A binder for this site on ribonuclease VapC, from an Omnitrophica bacterium, had to cover hydrophobic side chains on helices and loops while accommodating the acidic and basic groups among them. The structures and all changes in binding came from calculation, with nothing measured.

Target sequence: MKCFVDSSAWIALADRTDQYHLQASAFLRQLSASDLLHTSNYVLAETITRLRRTAGHHVAVRWAEDCRKSHLLHIHYGDQEVDDAALQIFKKYADQELSFVDCASMALMERLNIERIFAFDEDFRKSGFLLVP

Starting minibinder, 93 residues: MEKVDFKILLMIIPDEDFGSFARVWVTRPNGTKLIIDQLTNIDGTPQEATVYADNGEVFSDDDKKELGQAIQDFHNNKISEEELEDRLSEILL

Structure prediction before any mutation:
Amino acid sequence: MKCFVDSSAWIALADRTDQYHLQASAFLRQLSASDLLHTSNYVLAETITRLRRTAGHHVAVRWAEDCRKSHLLHIHYGDQEVDDAALQIFKKYADQELSFVDCASMALMERLNIERIFAFDEDFRKSGFLLVP
Amino acid sequence: MEKVDFKILLMIIPDEDFGSFARVWVTRPNGTKLIIDQLTNIDGTPQEATVYADNGEVFSDDDKKELGQAIQDFHNNKISEEELEDRLSEILL
Repeated sequence: MKCFVDSSAWIALADRTDQYHLQASAFLRQLSASDLLHTSNYVLAETITRLRRTAGHHVAVRWAEDCRKSHLLHIHYGDQEVDDAALQIFKKYADQELSFVDCASMALMERLNIERIFAFDEDFRKSGFLLVP
Repeated sequence: MEKVDFKILLMIIPDEDFGSFARVWVTRPNGTKLIIDQLTNIDGTPQEATVYADNGEVFSDDDKKELGQAIQDFHNNKISEEELEDRLSEILL
């Protein structure tokens, strides 16, 4: 299985008080060696920033280091083409509460042909992606 | 020297009983596959590793402790990935 991981999932994993912590943890533990996780520098930046506020500097640093050391996780760095595509998605969905980071994730998922997203934000499902768990 | 092939997933996942999680998928040169789970207690001390082998192999308490310590040392930046590979190979081969 390959899936894209949103900041909502990363936060749920790293914060035991998050309402989705148990669901996120269970999903992570079901992964196999053939599963591929994808995320982006946009999601990493958002996640590190939020974790510093909610869980502390040490947790944010450890989380960032763990991501870079995890073989199952592929971190994609966006370029001008991804930014431009994200902006077009952002303009198209004016009536939704999608962040620009969400739109960059959608642009990357389309580029990479990824249909599944590990997230707890229903806006991804409304936009036609397969929300997991 | 023969070495294992492995993939690793690291995650800080605080819970009531532990503070972090590592899973290592190992393939031995003979094709045997292992899953090694390492949990770290909230106080930072390691738990004994849990090992699942596809051939049903049972590991001694000493081997499980050595595996857990190697994975925790890597997780805590005490050793490099190359050193982890060597230590896993020493224990599992």

The binder's first strand lay along the site, flanked by its second strand and helices. Each round mutated the reference, the best design up to that point. Residues below are the binder's unless marked as the target's.

Round 1 introduced L10→K and E16→W. L10 had rested on target D66 and K69, while loop residue E16 had grazed target R16. The pair appeared unfavorable to predicted binding and was dropped. K10 formed a salt bridge with target D66 but sat near target R62, where repulsion may have offset it. W16 found no steady partner.

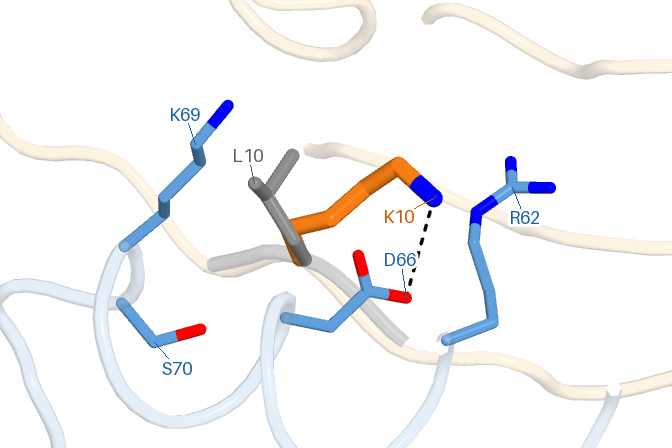
L10→K beside target R62, D66, K69 and S70, with the old side chain gray, the new one orange and target residues blue. In every panel, a dashed line is a polar contact in that particular model; the description keeps to bonds found in a majority of the models.

Round 2 combined L10→F, I13→E and H75→R. L10 had lain against target D66 and K69, loop residue I13 against target L28, and H75, in the first helix, had hydrogen-bonded to target R62 and D66. The variant performed better in the predictions and became the reference. F10 kept leucine's contacts, E13 bonded to target S25 and paired with target R29, and R75 paired with target D66, though close to target R62. The new salt bridges plausibly helped, but no mutation was isolated.

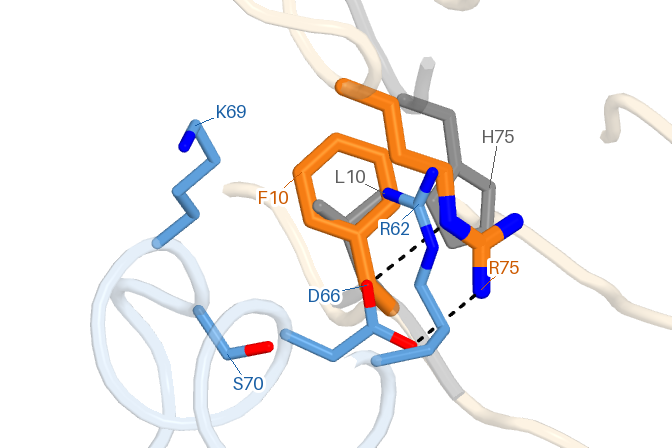
H75→R and L10→F with target R62, D66, K69 and S70.

Round 3 tried F10→W and F21→S. F10 had covered target D66 and K69, and F21, on the second strand, had leaned on target R29. With these mutations the binder was predicted to bind more loosely, so neither was kept. W10 packed on target D66 and S70, S21 had no lasting contact, and M11 lost target W10 and L13. The larger ring may have unseated the strand.

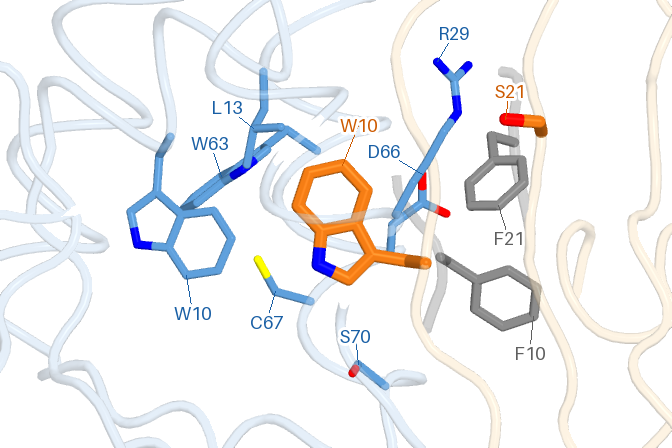
F10→W and F21→S amid target W10, L13, R29, W63, D66 and S70.

Round 4 brought L9→Q, R75→W and E81→S. L9 had packed on target L28, R75 had paired with target D66, and E81, in the second helix, had bonded to target H71. The set proved highly unfavorable to modelled binding and was discarded. Q9 only brushed target L37, S70, L72 and L73, W75 offered target D66 just a hydrogen bond, and S81 scarcely reached target H71. A polar amide among leucines was one likely cost.

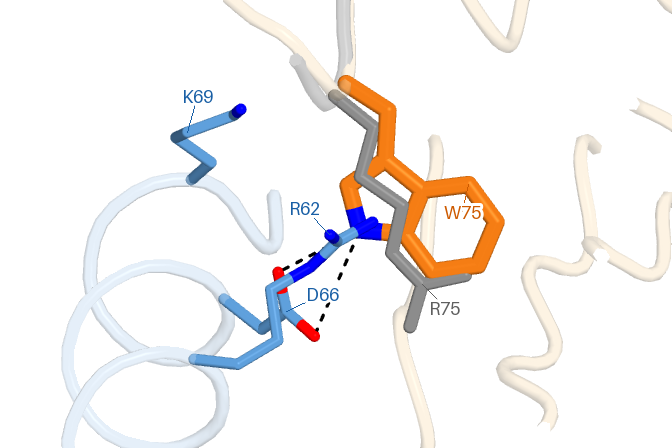
R75→W near target R62, D66 and K69.

Round 5 tested P14→V and R75→E. Loop residue P14 had touched target A14 and bonded through its backbone to target H21, while R75 had paired with target D66. Computed performance was on par with the reference, which stayed. V14 made backbone bonds to target A14 and R16. E75 paired with target R62 but lay near target D66, so either charge seemingly met both a partner and a repulsion here.

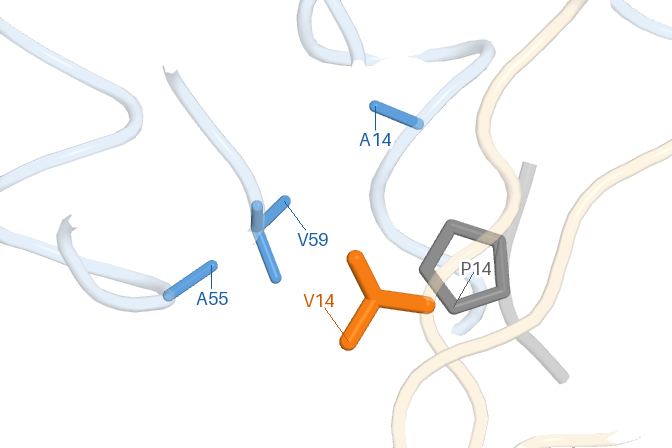
P14→V with target A14, A55 and V59, the old binder overlaid on the new pose.

Round 6 paired I12→V with E81→P. I12 had contacted target A14, V59, R62 and W63, and E81 target H71. The variant was expected to bind much as before and was not adopted. V12 lost only target V59, and P81 had no steady contact, suggesting that both lost interactions were dispensable.

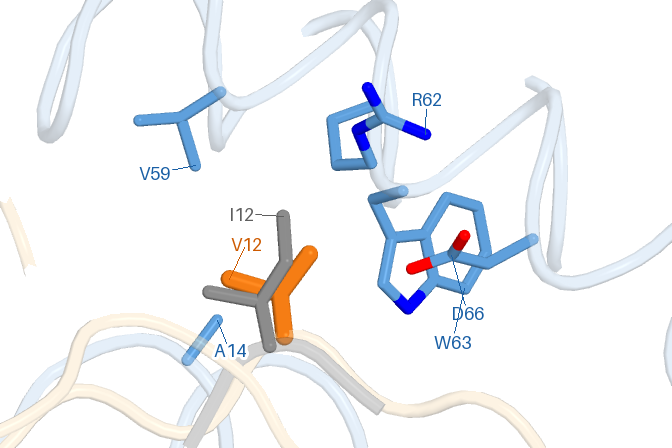
I12→V among target A14, V59, R62, W63 and D66.

Round 7 made L9→I and W25→A. L9 had met target L28, and W25, on the second strand, had spread over target S32, A33 and L72. The combination was very unfavorable to predicted binding and was rejected. The complex could not be placed reliably, so the new contacts were unknown. Removing the broad indole probably cost important packing.

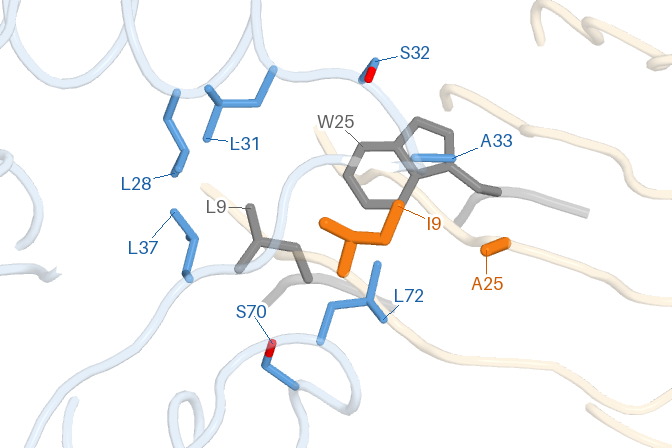
L9→I and W25→A with target L28, L31, S32, A33, L37, S70 and L72.

Round 8 introduced I8→A and N77→D. I8 had packed on target H71 and made backbone bonds to target H71 and L72, while loop residue N77 had hydrogen-bonded to target K69. The variant outperformed the reference in the model and replaced it. A8 lost the packing but kept backbone bonding to target H71. D77 formed a salt bridge with target K69, a plausible source of the gain despite nearby target E65.

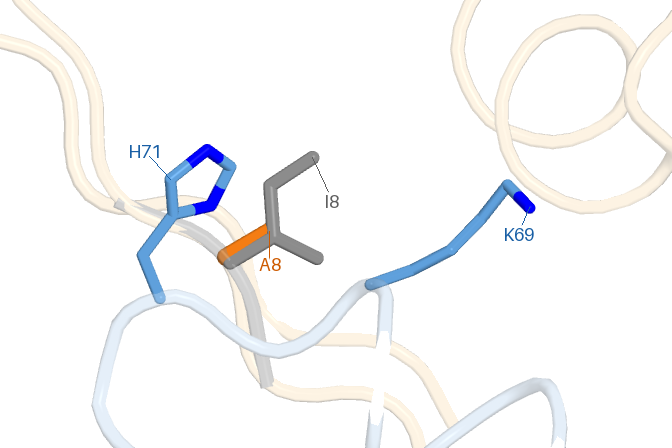
I8→A beside target K69 and H71.

Round 9 combined L9→V and I12→V, whose original side chains had touched target L28 and the patch around target W63, respectively. Predicted binding loosened, and the reference stood. V9 lost target L28 and merely skimmed target S70, while V12 again lost target V59. Since round 6 had tolerated V12, the shorter side chain at 9 was the likelier cause.

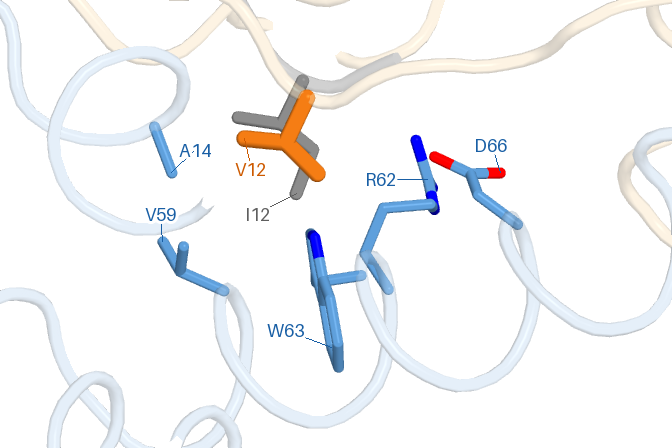
I12→V with target A14, V59, R62, W63 and D66.

Round 10 tried F10→M and F74→L. F10 had packed on target D66 and K69, and helix residue F74 on target K69 and H71. These mutations seemed unfavorable to computed binding and were dropped. M10 kept the same partners, but L74 hardly reached target K69. Flat rings may have covered the lysine's aliphatic stem better.

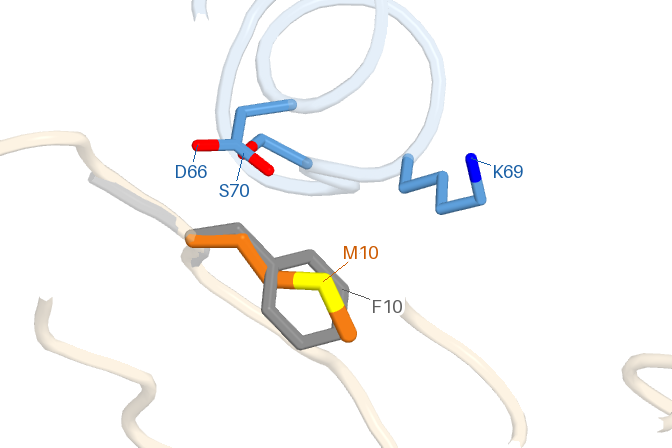
F10→M against target D66, K69 and S70.

Round 11 tested L9→T and W25→Q. L9 had rested on target L28, and W25 on target S32, A33 and L72. The variant fared far worse in the predictions and was discarded. No trustworthy pose emerged, but smaller polar side chains presumably suited this leucine-rich surface poorly.

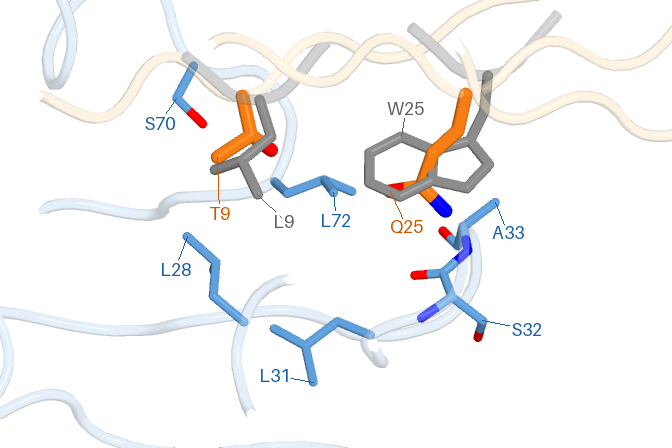
W25→Q and L9→T with target L28, L31, S32, A33, S70 and L72.

Round 12 brought A8→T and I12→V. A8 had held target H71 through backbone bonds alone, and I12 had packed on target A14, V59, R62 and W63. The binder was now predicted to bind more tightly and became the reference. T8 packed on target H71, hydrogen-bonded to it and to the backbone of target K69, and regained the backbone pairing with target L72. V12 lost target V59 as before, so threonine, with both a hydroxyl and a methyl, probably supplied the gain.

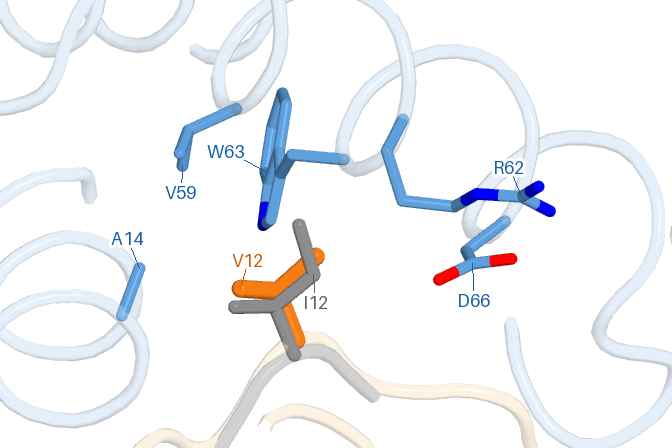
I12→V facing target A14, V59, R62, W63 and D66.

Round 13 made T8→A and M11→L. T8 had bonded to target K69, H71 and L72, and M11 had reached target W10, L13 and L28. The pair was unfavorable to modelled binding and was not kept. A8 retained only backbone bonds, and L11 touched only target L28. Losing either the hydroxyl or methionine's reach could have explained the drop.

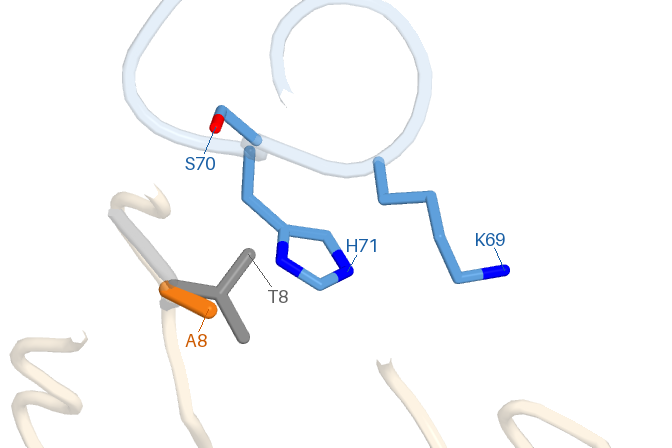
T8→A near target K69, S70 and H71.

Round 14 paired K7→R with E81→R. K7 had bonded to the backbone of target A33, and both residues had packed on target H71. Computed performance fell below the reference, which stayed. R7 kept its bond, added one to the target H71 backbone and packed on target L72, while R81 preserved glutamate's contacts. The contacts did not explain the decline.

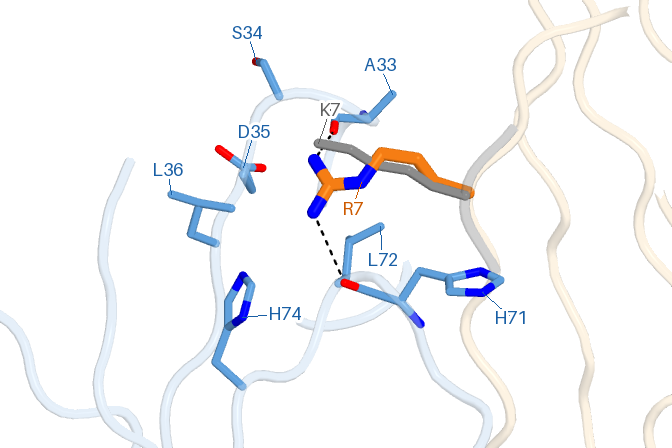
K7→R with target A33, S34, D35, L36, H71, L72 and H74.

Round 15 combined L9→I and E81→R, at the contacts with target L28 and H71, respectively. The variant was expected to bind more loosely and was set aside. Both partners were retained, but T8 lost a backbone bond to target H71 and V12 left target A14. Branching near the backbone at 9 may have nudged the strand, although R81 had also featured in the previous round's decline.

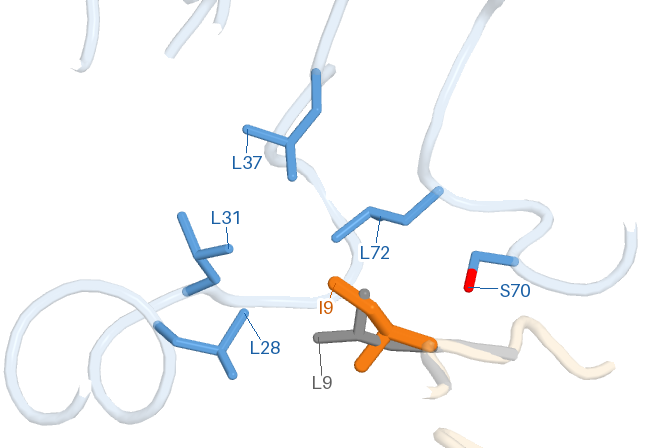
L9→I among target L28, L31, L37, S70 and L72.

Round 16 tried F21→Q and E81→D. F21 had packed on target R29, and E81 had both touched and hydrogen-bonded to target H71. The mutations appeared inconsequential for predicted binding, and the reference was retained. Q21 made no steady contact and D81 kept only the hydrogen bond, implying that packing at these positions mattered little.

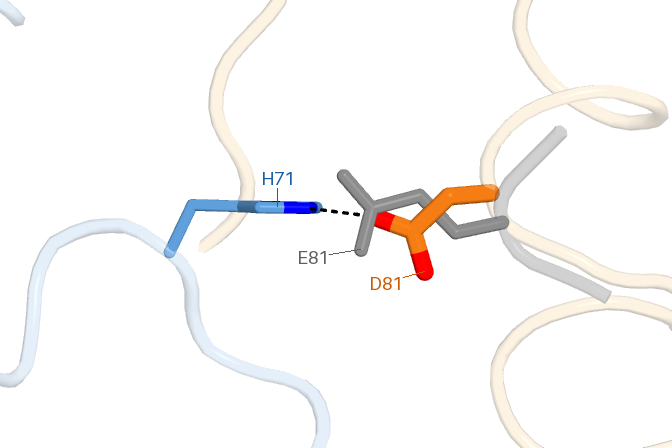
E81→D beside target H71.

Round 17 introduced F10→E and W25→F. F10 had covered target D66 and K69, and W25 target S32, A33 and L72. The variant did far worse in the model and was rejected. The pose shifted, and although F25 kept its partners, E10 lost target K69 and sat against target D66. Repulsion between the acids, the smaller ring at 25, or both may have been responsible.

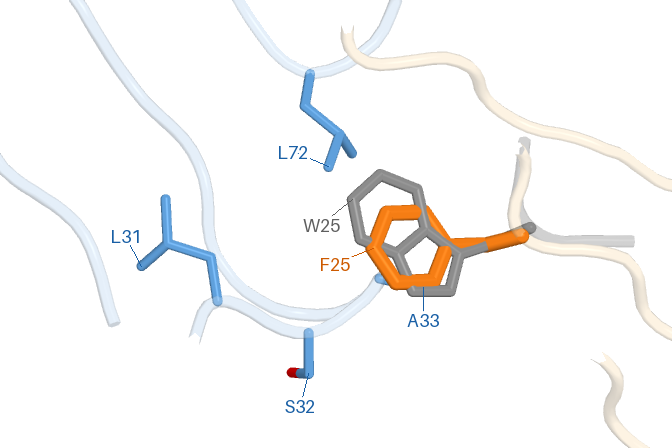
W25→F with target L31, S32, A33 and L72.

The best design overall came from round 12 and carried I8→T, L10→F, I12→V, I13→E, H75→R and N77→D. It was predicted to bind far better than the start, with a confidently modelled interface.

Final sequence: MEKVDFKTLFMVEPDEDFGSFARVWVTRPNGTKLIIDQLTNIDGTPQEATVYADNGEVFSDDDKKELGQAIQDFRNDKISEEELEDRLSEILL

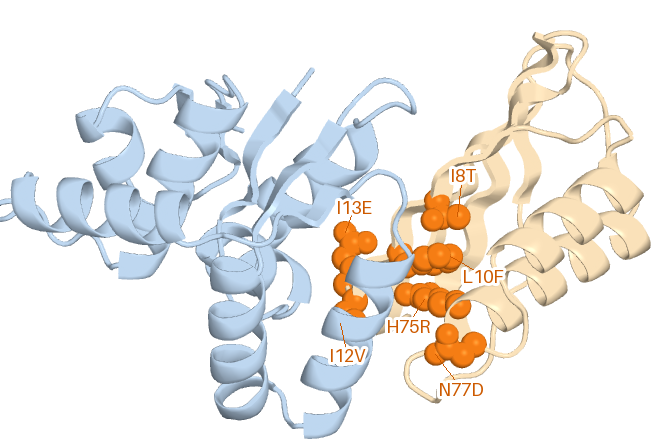
The final complex, with the target pale blue, the binder pale orange and side chains that differ from the start as orange spheres.

The predictions favored an interface carried by the first strand: threonine at 8 bonding around target H71, leucine at 9 on target L28, phenylalanine at 10 over target D66 and K69, methionine at 11 reaching target W10 and L13, and valine or isoleucine at 12 near target W63. They also favored tryptophan at 25 over target S32, A33 and L72, phenylalanine at 74 on target K69, and acids at 13 and 77 facing target R29 and K69. Position 75 accepted either charge, and 14, 21 and 81 tolerated some substitution. Since mutations always came in groups, these preferences remained inferences. The changes to avoid, by the same predictions, were polar or β-branched residues at 9, charge or extra bulk at 10, smaller side chains at 25, and possibly arginine at 81.